# Designing a nanobody against a DUF306 domain

The target was a DUF306 domain-containing protein from Flavobacteriaceae. Its site consisted of several β-strands and adjoining loops, which a 122-residue nanobody approached mainly through CDR3.

Target sequence: MKTFGLLFSSLSLVISLSCNGNSNKKDSQNEQKNSSPQEQLSSDQENSQESLVDKKWKLTKLLGREVSELDSSAQRVFIQFSTQENRLSGNSGCNSFGGTYTLKQGNRFETSQLISTMMACENMEIEDQFIGVLQKADTYIINENTLQITKARMAPLAEFELEN

Starting nanobody: ELQLVESGGGLVQAGGSLTVSCAASGRISRIAASAWSRQAPGKERELVAGIYGQETRNYADTVKGRFTISRDNAKNTLYLQMNSLKPEDTAMYYCAALVLVDPENGIFDFYWGQGTQVTVSG

Computed backbone of the complex, before any changes:
């Protein structure tokens, strides 16, 4: 007879929210995760932010147009939201850029003014449009491996795919 | 390996002047842009002044004419001279640099210092 699985799992309730929804039930063997609405809201917000940060997001659409239909510089465009010092960085087609970001409730974000390299390229249209979109957007939406940024409830200003 | 360390912050009266410095140490490669930003309590970090390439300088409208950014390449030190200080200039001041980290692919990375506190009373 085997009994191995039982002995380690019982203590996990110290780190678990075993009493979620139990409302101080006397049976501590019941580790309920149903805590207050504050905990659920915080958990959902953390999962959304974890999906966004420390990942490289490569541009797939800009102002409703597919990257494949745009100047080849659009294929270099990407952004990354680093958790270290809340750094925002990436490439805008021609130049590298950096700044900071702030995440707010409701999947909102804001960016600082950016610093960038100052290379002049043959076609600066994509870079100008992307930087403008990035500083105008205030909301992000993530669905699996796609990221959309938008302003308020408008159509997405840019769309990205997770790059591995 | 690059480290940015700010210094020179402190308490100053409104109307006064202060210079903050940012020393770069460690492995220093090509720096394409350098900047000062600031963050006041409860506010977002904002860019104050930047140097792009060797000579191009930009300033936030709120500090134009009062602040001067400069760089001493021999000392790898970035400066921000702040004159006519106002209480709203109170903030943590951070230096930043955009540094070439992969010359083969032209990739730059963004570095911050730890910040230096400037407090303007009055």
């Amino acid at each position: 007879m085997k009994t191995f699985g039982l002995l380690f799992s019982s203590l996990s309730l110290v780190i678990s929210l075993s009493c979620n929804g139990n409302s101080n039930k006397k049976d501590s063997q019941n580790e309920q995760k149903n805590s207050s609405p504050q905990e659920q809201l915080s958990s959902d917000q953390e999962n959304s932010q974890e999906s966004l940060v420390d990942k490289k997001w490569k541009l797939t659409k800009l102002l409703g147009r597919e990257v494949s239909e745009l100047d080849s510089s659009a294929q270099r465009v990407f952004i990354q939201f680093s958790t270290q010092e809340n750094r925002l960085s990436g490439n805008s087609g021609c130049n590298s850029f950096g700044g900071t970001y702030t995440l707010k409730q409701g999947n909102r974000f804001e960016t600082s003014q950016l610093i960038s390299t100052m290379m002049a390229c043959e076609n600066m249209e994509i870079e100008d449009q992307f930087i403008g979109v990035l500083q105008k957007a205030d909301t992000y939406i993530i669905n699996e491996n796609t990221l959309q940024i938008t302003k308020a409830r408008m159509a997405p200003l840019a769309e990205f795919e997770l790059e591995n | 390996e690059l480290q940015l360390v700010e210094s020179g912050g402190g308490l100053v009266q409104a109307g006064g002047s202060l210079t903050v410095s940012c020393a770069a140490s460690g492995r220093i490669s090509r720096i394409a842009a350098s900047a000062w930003s600031r963050q006041a309590p409860g506010k977002e970090r904002e860019l104050v002044a930047g140097i792009y390439g060797q000579e191009t300088r930009n300033y936030a409208d709120t500090v134009k004419g009062r602040f001067t950014i400069s760089r001493d390449n021999a000392k790898n030190t970035l400066y921000l001279q702040m004159n006519s200080l106002k209480p709203e200039d109170t903030a943590m001041y951070y230096c930043a640099a955009l540094v070439l980290v992969d010359p083969e692919n032209g990739i730059f990375d963004f570095y911050w210092g730890q910040g230096t506190q400037v407090t303007v009373s009055g």

Numbering runs sequentially along each chain, without antibody conventions. All structures were modelled, and every binding outcome was a prediction drawn from them, not a measurement.

Initially, the binder's F110 lay against target G98, G99 and I115 and made a backbone hydrogen bond to target R87. Binder F108, L98 and Y52 met target S96, S116 and M118, respectively, while its framework residues L47 and W112 added further contacts.

## 1. Y52N + F108Y + F110Y

Predicted affinity rose over the starting design. In CDR2, N52 replaced tyrosine's packing with hydrogen bonds to the backbone of target T117 and M118, a role suited to a small amide. The new CDR3 tyrosines kept the old contacts, with Y108 also reaching target T117 and Y110 target T100. The pose shifted, and binder I107 settled against target F78. No single substitution could be credited, and all three entered the running best.

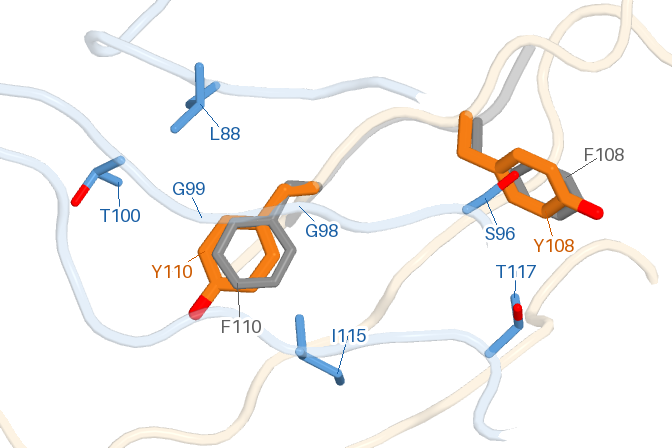
F110Y and F108Y, with the old binder superimposed on the new pose, near target L88, S96, G98, G99, T100, I115 and T117 (old side chains gray, new orange, target blue). Here and below, any dashes link polar atoms that lie close in one sampled model; a bond that most other predictions lack is treated as absent in the text.

## 2. S34D + I107T + Y108F

The calculation disfavored this variant. It could not be placed reliably, so its contacts were unknown. Threonine may have offered target F78 less nonpolar surface than I107 had, but the binder also lost the Y108 hydroxyl and gained a charge in CDR1.

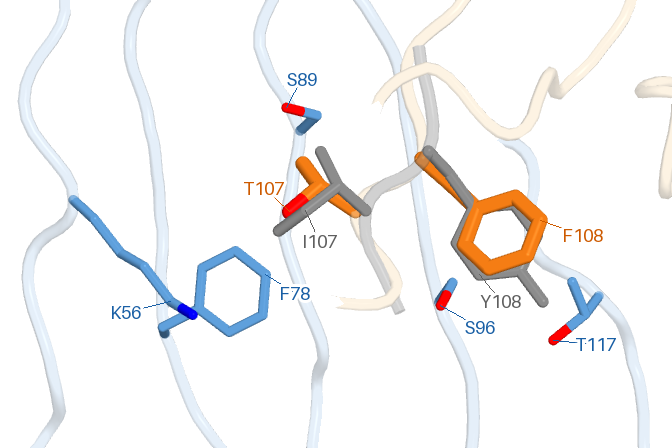
Y108F and I107T, superimposed on the earlier pose, near target K56, F78, S89, S96 and T117.

## 3. Q54G

This substitution was predicted to be very damaging. Binder Q54 had made no consistent target contact, and the variant had no dependable pose, so contacts offered no explanation. Glycine may have made CDR2 too flexible.

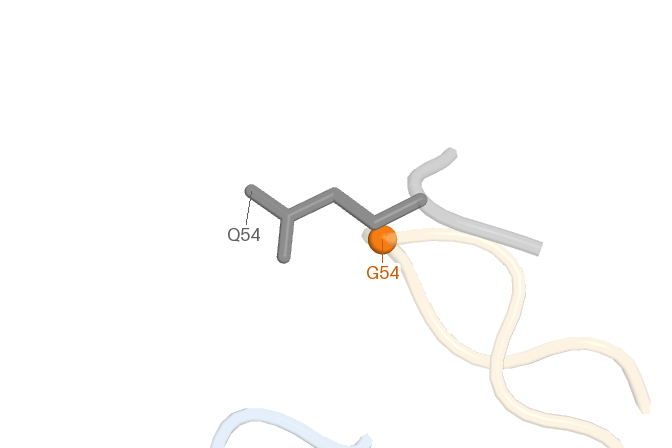
Q54G, superimposed on the earlier pose, with no target residue close enough to draw.

## 4. G106Y + Y108W + Y111M

Predicted affinity fell sharply, and the binding geometry became uncertain. Binder G106 had only brushed target F78 and S96, while Y108 had rested on target S96 and T117, so two larger side chains may have crowded this patch. Y111M also removed a ring that had lain against target R87.

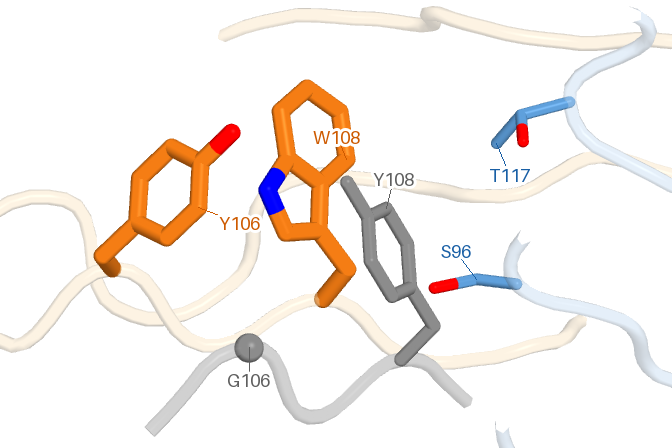
Y108W and G106Y, superimposed on the earlier pose, near target S96 and T117.

## 5. N52V

Valine was predicted to be strongly deleterious, and no reliable pose emerged. Its side chain cannot make the hydrogen bonds that binder N52 had formed with the backbone of target T117 and M118. Because the substitution came alone, it suggested that this target loop needed a polar partner.

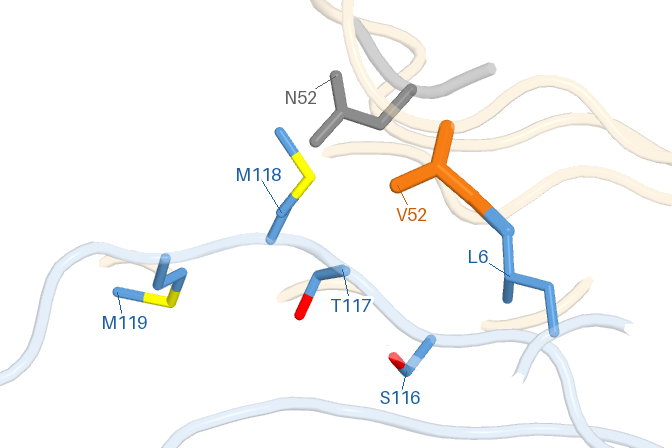
N52V near target L6, S116, T117, M118 and M119.

## 6. G106L

Leucine was predicted to be neutral and was not carried forward. Glycine had grazed target F78 and S96, whereas leucine grazed only S96. The pose shifted and binder D109 gained a salt bridge with target R87, without any clear net benefit.

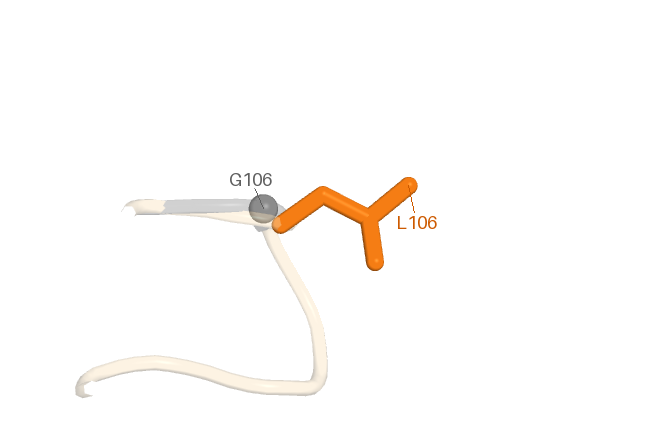
G106L, with no target residue close enough to draw.

## 7. A32F + T56I + Y111L

This combination was predicted to be very harmful and left the pose unresolved. Binder A32 and T56 had lightly touched target T117 and M118, respectively. Crowding by phenylalanine was one possible cause, and loss of the binder's Y111 ring beside target R87 was another.

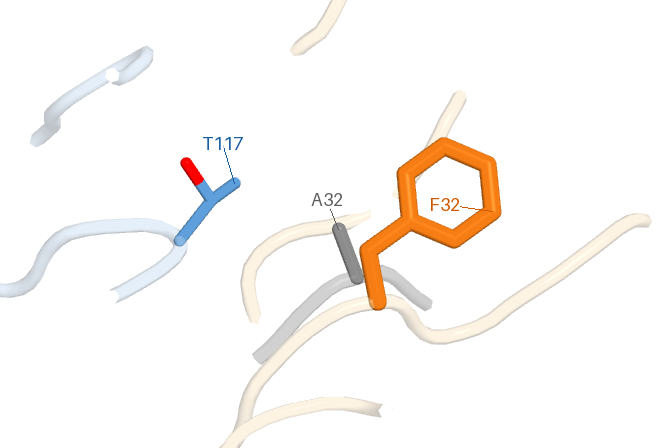
A32F, superimposed on the earlier pose, near target T117.

## 8. D109E

Predicted affinity rose greatly, and this variant became the running best. Binder D109 had scarcely reached target S89, whereas E109 lay against target R87. Glutamate keeps the negative charge and adds one methylene group, so the extra reach probably gave a better fit along the positively charged arginine.

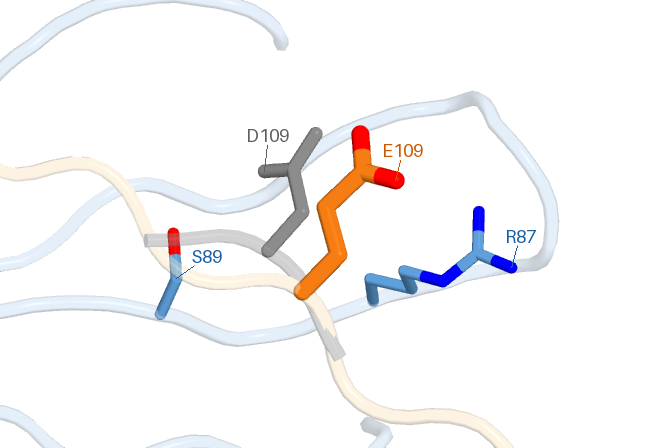
D109E near target R87 and S89.

## 9. R57M + A97L + Y111R

The calculation strongly disfavored this variant and gave it no trustworthy pose. Binder R57 and A97 had made only glancing contact with target M118 and I115, respectively. Y111R replaced a ring beside target R87 with a like charge, which may have caused repulsion, although its effect was not isolated.

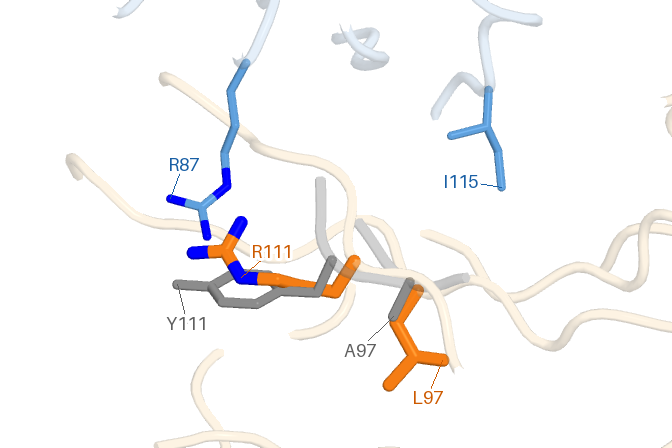
Y111R and A97L near target R87 and I115.

## 10. A33V + P103A + I107L

These substitutions were predicted to be beneficial, and all joined the running best. In CDR1, A33 had only skimmed target I115, S116 and T117, but V33 nestled against I115, T117 and M118, plausibly filling space along a partly hydrophobic loop. Binder L107 kept the contact with target F78 and added Q80. Binder position 103 had no persistent contact before or after. The individual contributions remained unknown.

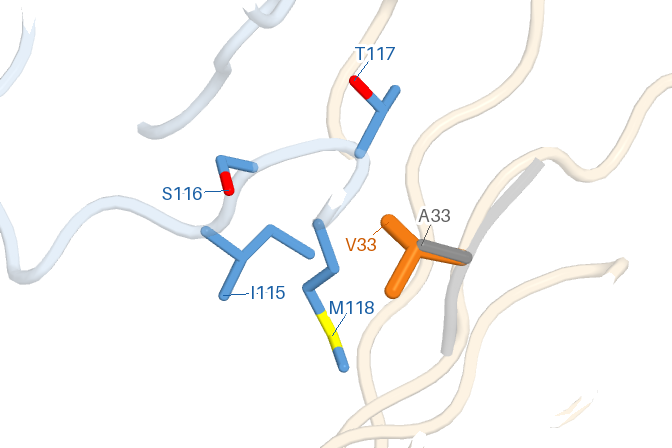
A33V, with the old binder superimposed on the new pose, near target I115, S116, T117 and M118.

## 11. I28T + E55G + N105R

The variant was predicted to be tolerated but was not kept. Binder positions 28 and 55 still lacked steady contacts, and R105, like asparagine, brushed target K56 and F78, now also grazing N164. Binder W112 gained contact with target E85, while V33 lost target M118 and E109 lost the salt bridge it had made with target R87 in the running best.

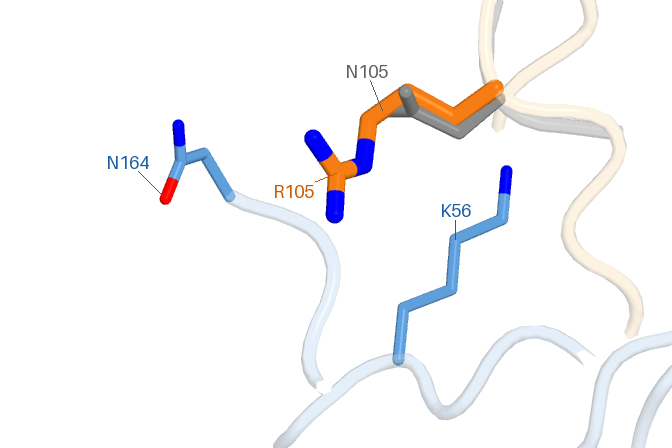
N105R near target K56 and N164.

## 12. V101L

Predicted affinity dropped steeply. Neither residue consistently touched the target. Binder V33 lost contact with target M118, but that loss had been tolerated in variant 11, so the contacts did not explain the result. Leucine may have disturbed the shape of CDR3.

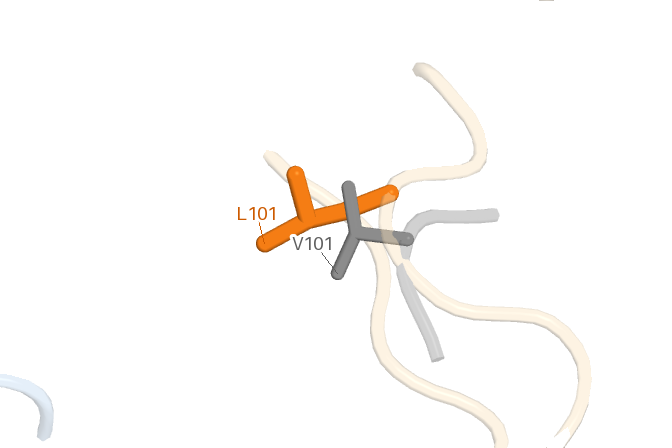
V101L, with no target residue close enough to draw.

## 13. G50H + T56H + G106K

This set was predicted to be harmful. Binder H50 pressed against target M118, which glycine had hardly touched, while H56 and K106 remained peripheral. Binder Y108 gained a backbone hydrogen bond to target S89. However, target M118 lost its packing with binder V33 and its hydrogen bond with N52, and binder L47 lost its packing against target Q113. H50 may have displaced better partners.

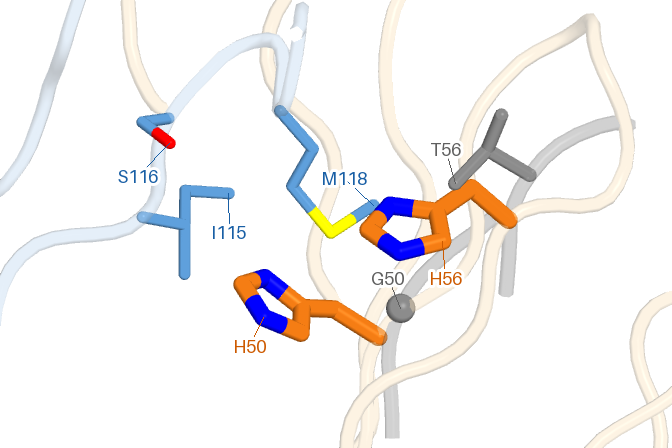
G50H and T56H near target I115, S116 and M118.

## 14. Q54G + N105R + G106L

A large fall in predicted affinity followed. The three positions had little or no target contact before or after, but the pose shifted, and binder V33 and L47 lost their packing against target M118 and Q113, respectively. Q54G was the likeliest cause, since it had been damaging alone and the other two had appeared in neutral variants.

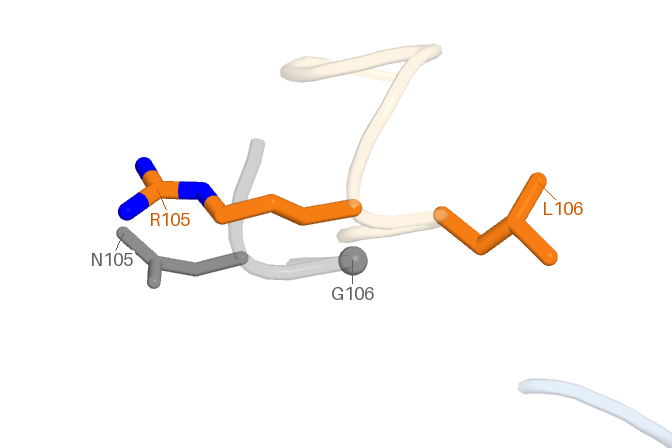
G106L and N105R, with no target residue close enough to draw.

## 15. T56I + V99L + Y110F

These substitutions were predicted to be harmless, leaving the running best unchanged. Binder I56 still grazed target M118, and position 99 still had no steady contact. Despite a shifted pose, binder F110 retained all of tyrosine's contacts, suggesting that the ring mattered more than the hydroxyl.

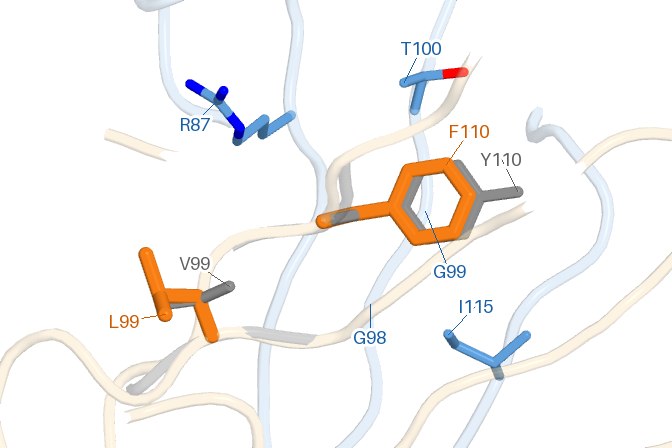
Y110F and V99L, with the old binder superimposed on the new pose, near target R87, G98, G99, T100 and I115.

## 16. V33T + N52W + N58I

The variant was predicted to be highly deleterious and could not be positioned with confidence. All three replaced residues had touched target M118. Threonine added polarity to a hydrophobic contact, and isoleucine removed an amide. Bulky tryptophan probably could not reproduce the hydrogen bonds of binder N52, consistent with variant 5.

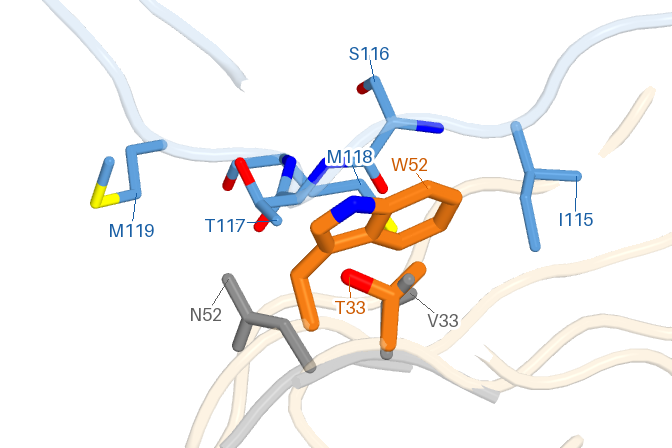
N52W and V33T, superimposed on the earlier pose, near target I115, S116, T117, M118 and M119.

## What the predictions favored

Variant 10 was the best overall, with far higher predicted affinity than the start. It carried A33V + Y52N + P103A + I107L + F108Y + D109E + F110Y.

Final nanobody: ELQLVESGGGLVQAGGSLTVSCAASGRISRIAVSAWSRQAPGKERELVAGINGQETRNYADTVKGRFTISRDNAKNTLYLQMNSLKPEDTAMYYCAALVLVDAENGLYEYYWGQGTQVTVSG

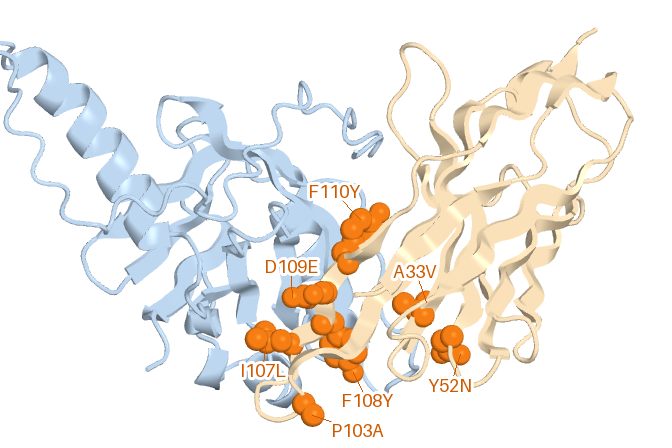
The final complex, with the target pale blue, the binder pale orange and side chains that differ from the start as orange spheres.

Along the target loop from I115 to M118, the predictions favored a small amide at binder position 52 to hydrogen-bond with the backbone, accompanied by nonpolar V33 and L98. Across the strands, they favored an aromatic ring at binder position 110 over target G98 and G99, with binder Y108 on target S96 and L107 on target F78. Beside target R87, they preferred glutamate to aspartate at binder position 109, with Y111 alongside. Fit seemed to matter there more than the salt bridge, which was gained or lost in neutral variants.

The clearest substitutions to avoid were N52V, Q54G and V101L, the last two showing that residues without steady target contacts could still matter. Replacing binder Y108 or Y111, or enlarging G50, was also disfavored, although only ever tested in combination.